# Fitting a nanobody to a charged and oily surface

How does a binder cover oily side chains without stranding the charges beside them? Burying hydrocarbon is favorable, but a charged group that loses its water needs a new partner. That was the problem posed by this site on Na(+)-translocating NADH-quinone reductase subunit B from Vibrio. All structures and binding effects here were computed, not measured, and may be mistaken.

The target sequence, possibly a single domain, was: MELLIESLEGDIYLAYQVQGTHKAPLRDQHNNPRTFRSLEQVREHCSGENYQSASLLQATAYDEMCGFGESERNATVMNLNWF

The starting nanobody, our first working design, was: QVQLQESGGGLVQTGGSLRLSCKASGRNFVPVIVAWSRQAPGKQREFVASINDLTGGTYYSGSVKGRFTVSRDNAKETVYLQMNDLKPEDSAVYYCAALVVIFSGGSASRALYWGRGTQVTVSS

Predicted structure:
């Protein structure tokens, strides 16, 4: 099971559990996608789970990638080495 | 590996509709952005529409905004392009492309894949 973290504007993060080709957001007690305010908050929330890796997808290029064939700038994936 | 397969192309009359499908298959990957592009004979490939597969955000070129809708069905791992009010100038080969994250050996990387395309022909 892999942990994928997406950074959003305003220092907000979403976290996803990935198994094979299936992805699911971590959710709050109201079944909404849970937001986190830091990578450390995500790490603490996910400690004690059986993740094989944690990766950060930086979304700073998403607005620039709206024209997919028009931009060489793509989302960046960073391995966090938490596990 | 990831493979993309487009379907749903064909011949349609002006003012008609078609729905294209793009299905991604493979192991240990997740799509991030799926986009549709098109290329008419003698012209450069142009962006049509895209969807952020994580957030659901959508983007459209000006030439198709209001007529085309990109969407996804996560249960079927399929992205659709609904094309309404088709015009002869929409005739082209339509390509699906996907920016994905691939997980291997305890790490992740990004990769870009293209489908082989599907022909859309709009007759007057």
């Amino acid at each position: 099971m892999e942990l994928l973290i997406e950074s959003l504007e305003g220092d907000i993060y979403l976290a996803y559990q990935v198994q094979g080709t299936h992805k699911a957001p971590l959710r709050d007690q109201h079944n909404n996608p849970r937001t986190f305010r830091s990578l450390e908050q995500v790490r603490e929330h996910c400690s004690g789970e059986n993740y094989q890796s944690a990766s950060l997808l930086q979304a700073t290029a998403y607005d620039e990638m709206c024209g997919f064939g028009e931009s060489e700038r793509n989302a960046t994936v960073m391995n966090l080495n938490w596990f | 590996q990831v493979q993309l397969q487009e379907s749903g192309g064909g011949l349609v009359q002006t003012g008609g509709s078609l729905r294209l499908s793009c299905k991604a298959s493979g192991r240990n990957f997740v799509p991030v952005i799926v986009a549709w592009s098109r290329q008419a004979p003698g012209k450069q490939r142009e962006f049509v529409a895209s969807i952020n597969d994580l957030t659901g955000g959508t983007y459209y070129s000006g030439s198709v905004k209001g007529r085309f809708t990109v969407s996804r069905d996560n249960a079927k791992e399929t992205v659709y392009l609904q094309m309404n009010d088709l015009k002869p100038e929409d005739s082209a080969v339509y390509y699906c492309a996907a920016l994905v994250v691939i997980f291997s050996g305890g790490s992740a990387s990004r990769a870009l894949y293209w489908g082989r395309g599907t022909q859309v022909t709009v007759s007057s």

In the starting model, all three binding loops, CDR1 to CDR3, met the target. The binder's Ile33, Ala35, Phe47, Ala97, Leu99 and Leu112 gathered around target Phe68, while its Val30, Asp53 and Leu54 met target Lys23.

## Y59V

We begin in the binder's CDR2, where Tyr59 rested against target Cys66. Substituting valine was predicted to leave binding about the same. Val59 had no lasting contact, and binder Ala108 lost its backbone hydrogen bond to target Asn79. Neither interaction seemed decisive, and the working design stayed as it was.

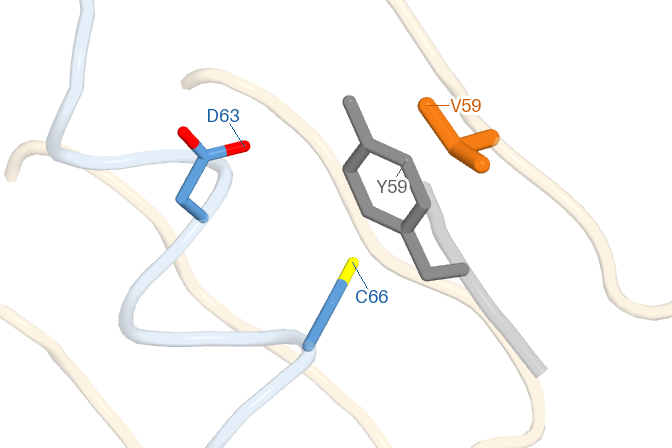
Y59V near target Asp63 and Cys66, with the old side chain gray, the new one orange and target residues blue. Here and below, any dashes link polar atoms that lie close in one sampled model; a bond that most other predictions lack is treated as absent in the text.

## L99Y

In CDR3, tyrosine replaced Leu99, which lay against target Met65 and Phe68. Predicted binding hardly changed, so leucine stayed. Tyr99 touched target Glu64 and Phe68, and binder Val101 reached target Leu4, apparently an even exchange of contacts.

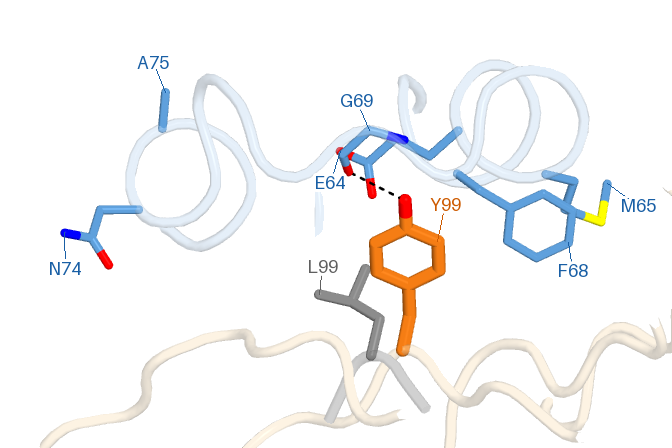
L99Y beside target Glu64, Met65 and Phe68.

## T55N

Thr55, in CDR2, only grazed target Glu6, and this mutant made it asparagine. The substitution was predicted to strengthen binding, and it entered the working design.

Asn55 lightly brushed target Glu6, Leu8, Leu14 and Tyr16. Nearby, binder Leu54 gained contact with target Leu4, and binder Tyr59 with target Tyr62. Asparagine lacks threonine's branch next to the backbone, so it may have let the loop settle more comfortably.

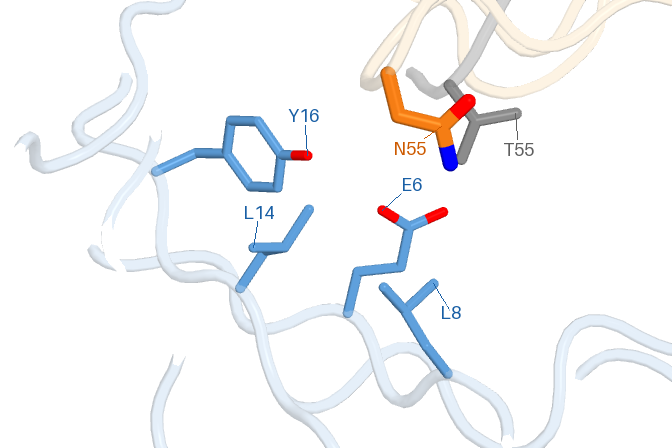
T55N with target Glu6, Leu8, Leu14 and Tyr16.

## N52P

In the same loop, proline replaced Asn52, a hydrogen-bond partner of target Glu6. This was predicted to weaken binding and was set aside. The mutant could not be placed reliably on the target, so we can only infer a cause: proline cannot donate a hydrogen bond, and it constrains the backbone.

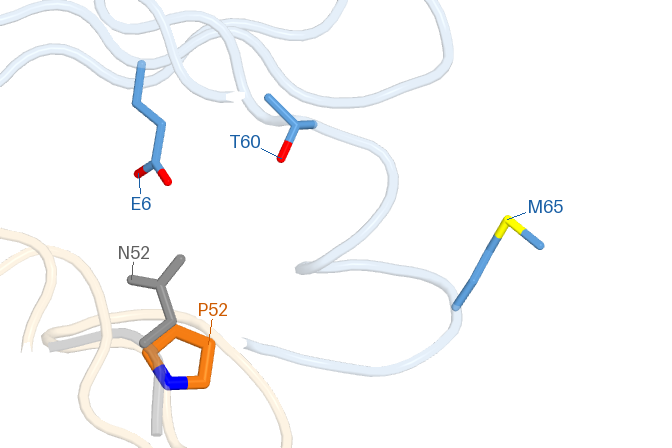
N52P with target Glu6, Thr60 and Met65.

## L99W

Binder Leu99, now lying against target Glu64 and Phe68, was changed to tryptophan. The prediction was for essentially unchanged binding, and leucine was retained. Trp99 leaned on target Glu72 instead. Together with the tyrosine mutant, this suggested room for large side chains, but no reward for them.

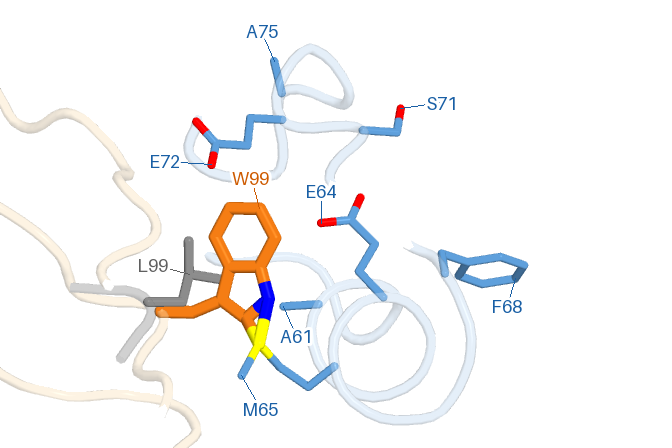
L99W among target residues including Glu64, Phe68 and Glu72.

## V30A

Over in CDR1, Val30 touched target Val18 and Lys23. Trimming it to alanine was predicted to strengthen binding, and the working design now carried T55N and V30A.

Ala30 kept only the Val18 contact. Binder Asn52 came to rest on target Tyr62, while framework Glu77 lost its hydrogen bond to target Thr21. These contacts did not clearly explain the gain, though the nanobody may have shifted a little.

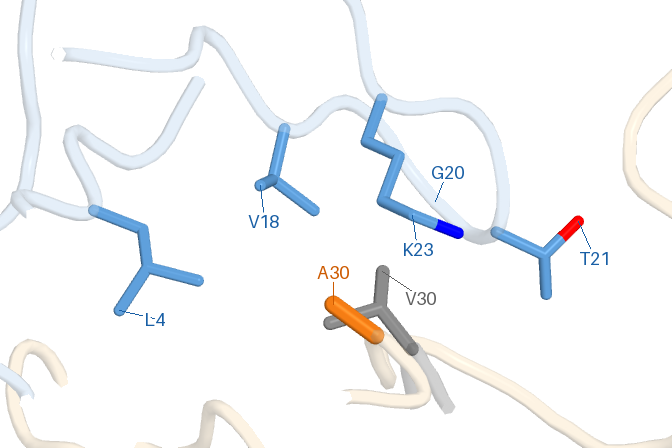
V30A near target Val18, Thr21 and Lys23.

## N52G

Binder Asn52 now hydrogen-bonded to target Glu6 and Tyr62 and also packed against that tyrosine. What happened when glycine took its place? Binding was predicted to weaken sharply, and asparagine stayed. No trustworthy pose emerged. Flexible glycine and rigid proline had both lost ground, which pointed to the missing amide as the likely common cause.

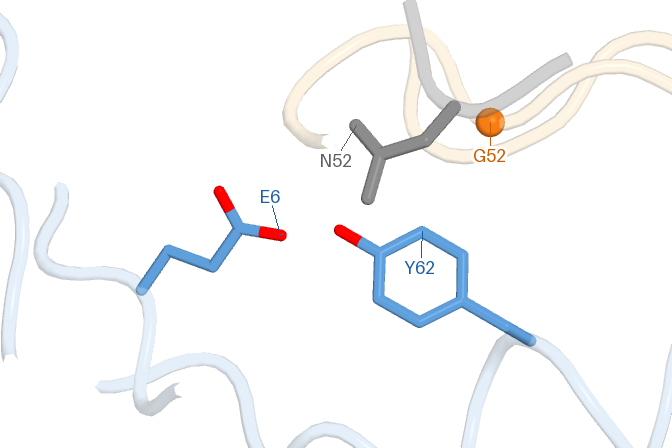
N52G with target Glu6 and Tyr62.

## D53W

Next door, tryptophan replaced binder Asp53, which lay against target Lys23 and formed a salt bridge with it. This mutant was predicted to bind far more weakly and was dropped. Its position on the target was uncertain. Plausibly the lysine lost its countercharge, although the bulk of the indole could also have been responsible.

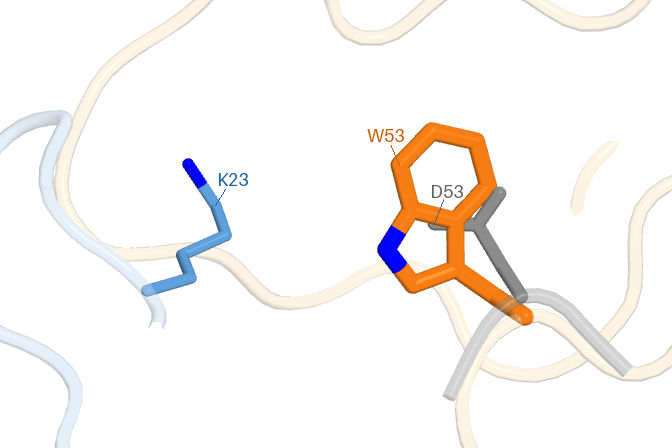
D53W with target Lys23.

## F29L

Phe29, in CDR1, rested on target Thr21, and its backbone hydrogen-bonded to that of target Gly20. Leucine here was predicted to weaken binding and was not kept. Leu29 only skimmed Thr21, and binder Ala30 lost contact with target Val18. The flat ring may have helped seat this whole stretch of loop.

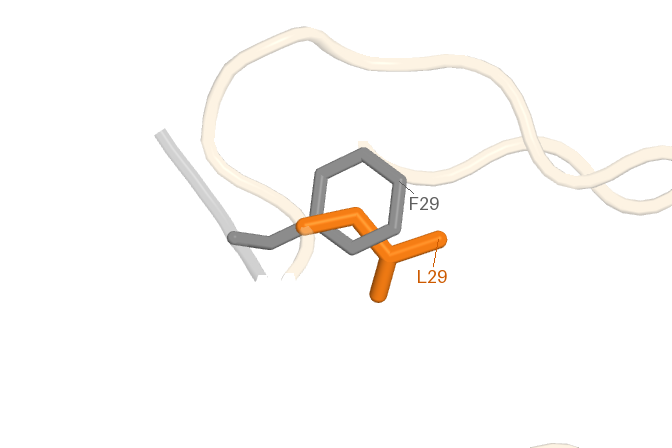
F29L, with the old binder laid onto the new pose and no target residue close enough to draw.

## F29Y

Tyrosine was then tried in place of the same Phe29, adding a hydroxyl to the residue that met target Gly20 and Thr21. The substitution was predicted to weaken binding greatly, so phenylalanine remained. With no dependable pose, the cause was unclear. An aromatic ring alone was apparently insufficient, and perhaps the hydroxyl found neither room nor a partner.

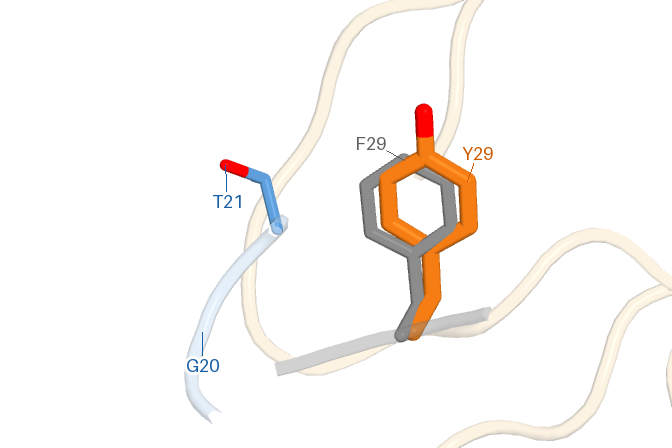
F29Y with target Gly20 and Thr21.

## A35F

At the end of CDR1, Ala35 sat against target Phe68. Enlarging it to phenylalanine brought a steep fall in predicted binding, and the mutant was discarded. The complex could not be modelled confidently. Two rings can pack well together, but here the new one probably claimed space that the target's ring needed.

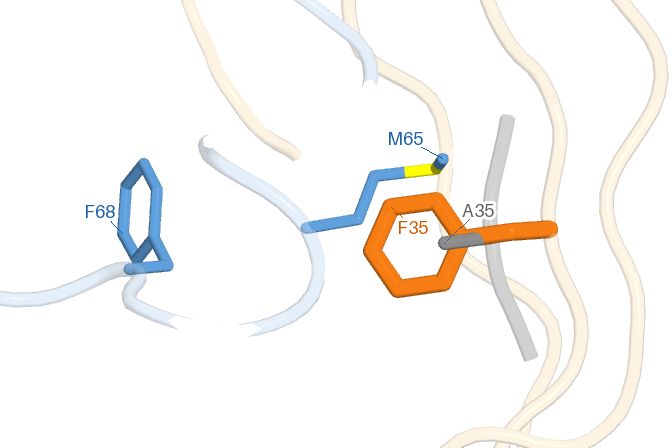
A35F with target Met65 and Phe68.

## A97N

Ala97 met the same target Phe68 from CDR3, and this mutant put asparagine there. Binding was predicted to be much weaker, so alanine stayed. Again there was no reliable pose. A larger, polar group would likely crowd the ring and give up water without gaining hydrogen bonds in return.

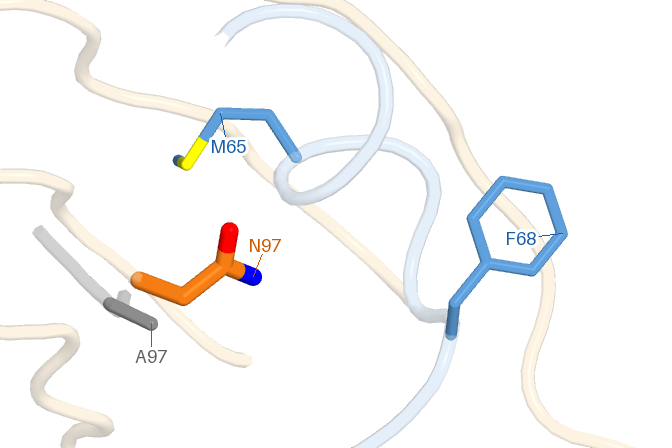
A97N with target Met65 and Phe68.

## N55T

Binder Asn55, by now hydrogen-bonded to target Glu6, was returned to threonine. The reversal was predicted to weaken binding severely, and Asn55 was kept.

The mutant had no convincing placement, and the shorter threonine may have been unable to make that bond. Notice, though, that it differed from the starting nanobody only by V30A. The benefit of Ala30 therefore seemed to depend on having Asn55.

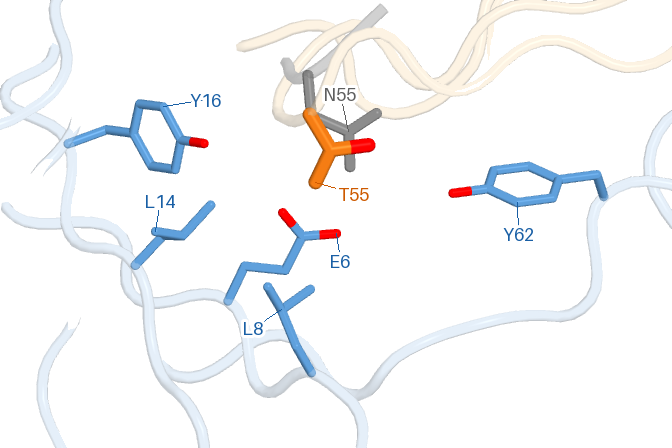
N55T with target Glu6, Leu8, Leu14, Tyr16 and Tyr62.

## R27M

Arg27, in CDR1, made only glancing contact with target Thr21. Exchanging it for methionine was predicted to weaken binding, and arginine remained. Met27 found no steady partner, and binder Asn52 lost its packing against target Tyr62. So faint an original contact explained little, and the effect may have run through charge or loop shape.

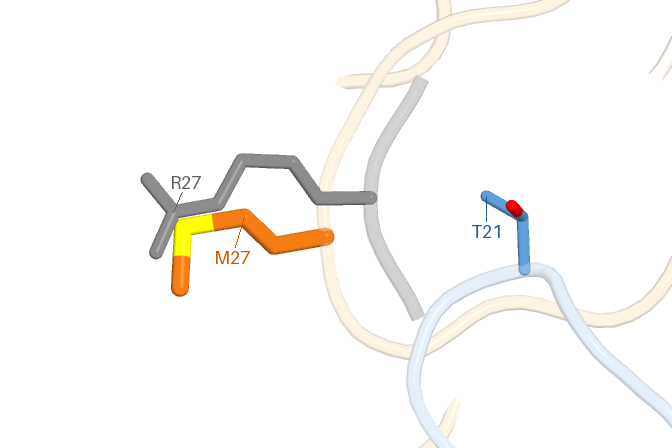
R27M with target Thr21.

## F29I

Isoleucine was substituted for binder Phe29, the neighbor of target Gly20 and Thr21. Weaker binding was predicted, leaving the working design unchanged. Ile29 scarcely reached Thr21, and binder Asn52 no longer packed against target Tyr62. As with leucine, being hydrophobic did not seem to make up for losing phenylalanine's shape.

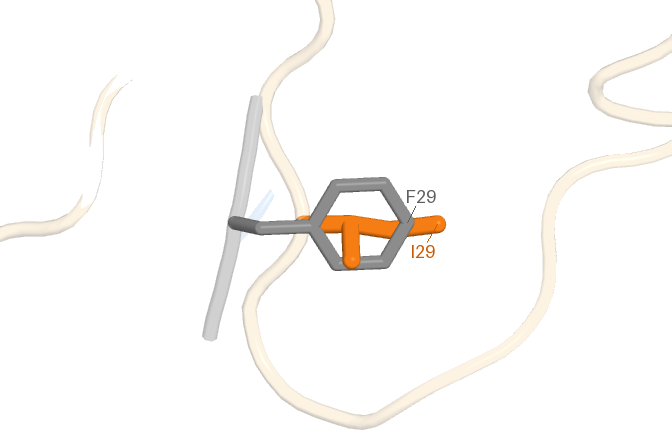
F29I, with the old binder overlaid on the new pose and no target residue near enough to show.

## L112F

In CDR3, Leu112 leaned on target Phe68. Phenylalanine in its place was predicted to weaken binding and was not adopted. Yet Phe112 kept that contact and added target Glu72, while binder Leu54 gained a backbone hydrogen bond to target Tyr16. The contacts did not account for the loss, although shielding a carboxylate with a ring might carry a cost.

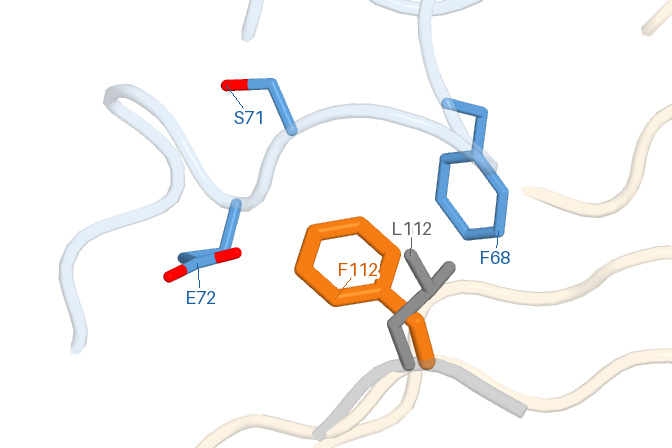
L112F with target Phe68, Ser71 and Glu72.

## V32A

Val32, in CDR1, packed against target Leu57 and was shortened to alanine. Binding was predicted to strengthen, and V32A joined T55N and V30A in the working design.

Ala32 barely reached Leu57, but binder Ile33 gained target Asp63 and Glu64, and framework Phe47 gained target Gly67. The binder's Ile33 and Asn52 both stopped packing on target Tyr62. The smaller side chain may have allowed this segment of the target to lie differently across the nanobody.

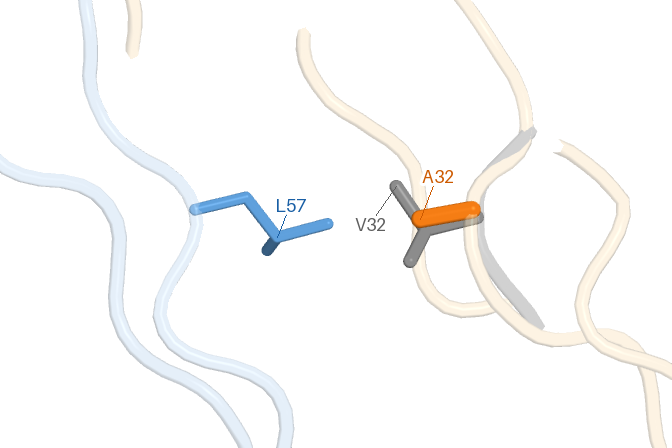
V32A with target Leu57.

## A30V

Binder Ala30, which touched target Val18, was changed back to valine. This was predicted to strengthen binding, and the working design took it up.

Val30 contacted target Val18, Thr21 and Lys23, and binder Asp53 gained a backbone hydrogen bond to that lysine. How could both directions help? The earlier comparison had Val32 in the binder, and this one had Ala32. Less bulk there probably let valine at position 30 sit more favorably.

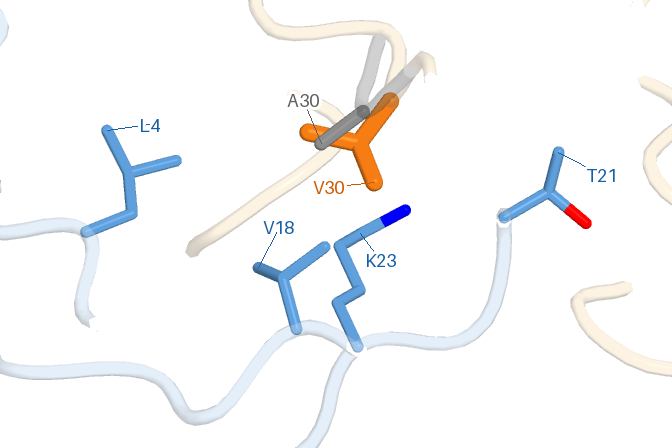
A30V with target Leu4, Val18, Thr21 and Lys23.

## L54F

Leu54, in CDR2, nestled among target Leu4, Glu6, Tyr16 and Lys23. Replacing it with phenylalanine was predicted to weaken binding greatly, and leucine was kept. Phe54 retained those neighbors and added target Leu57, but binder Asn55 lost its hydrogen bond to Glu6, and binder Leu99 parted from target Ala75. The ring may have acted as a wedge, disturbing the fit elsewhere.

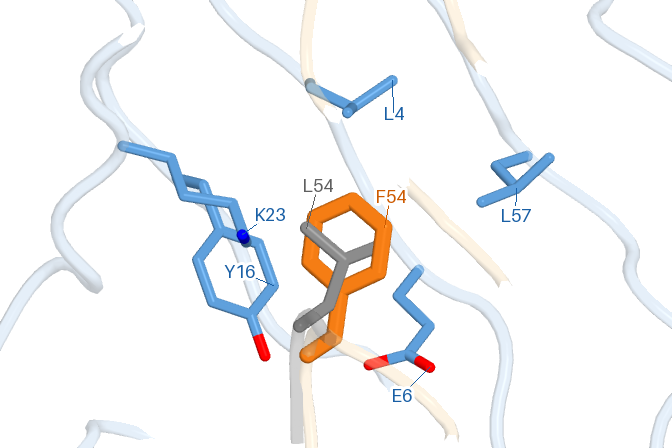
L54F with target Leu4, Glu6, Tyr16, Lys23 and Leu57.

## V32A and T55N together

The best design overall was the one produced by A30V: QVQLQESGGGLVQTGGSLRLSCKASGRNFVPAIVAWSRQAPGKQREFVASINDLNGGTYYSGSVKGRFTVSRDNAKETVYLQMNDLKPEDSAVYYCAALVVIFSGGSASRALYWGRGTQVTVSS

With position 30 restored, it differed from the start only by V32A and T55N. It was predicted to bind far more strongly than the starting nanobody, although its modelled interface carried only moderate confidence.

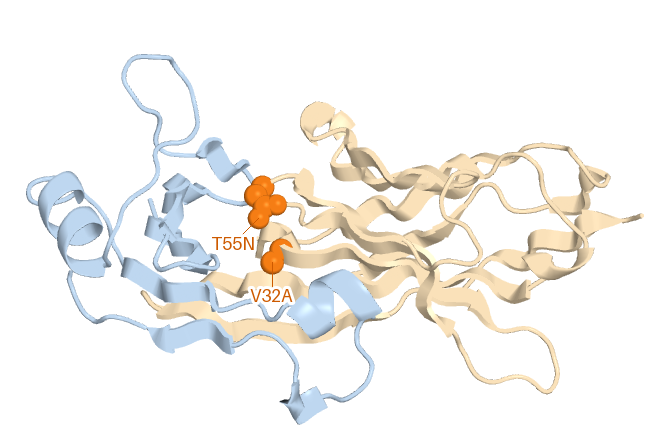
The final complex, with the target pale blue, the binder pale orange and side chains that differ from the start as orange spheres.

So what did this target want? First, the predictions favored a nonpolar cradle for target Phe68, built from the binder's Ile33, Ala35, Ala97, Leu99 and Leu112. The alanines apparently needed to stay small, and leucine was preferred to phenylalanine at 112. Position 99 accepted larger aromatics without benefit.

Second, they favored polar partners for the target's charges. In the final model, binder Asn52 and Asn55 hydrogen-bonded to target Glu6, Asn52 also bonded to target Glu64, and binder Asp53 formed a salt bridge with target Lys23. Between them, binder position 54 was better served by leucine than by a phenyl ring.

Third, they favored a particular shape in CDR1: phenylalanine at 29 against target Thr21, arginine retained at 27, and valine at 30 paired with alanine at 32.

The predictions argued against crowding the cradle, removing the CDR2 amides or carboxylate, and adding bulk merely to touch more of the target. They also favored retesting a position once its neighbor had changed.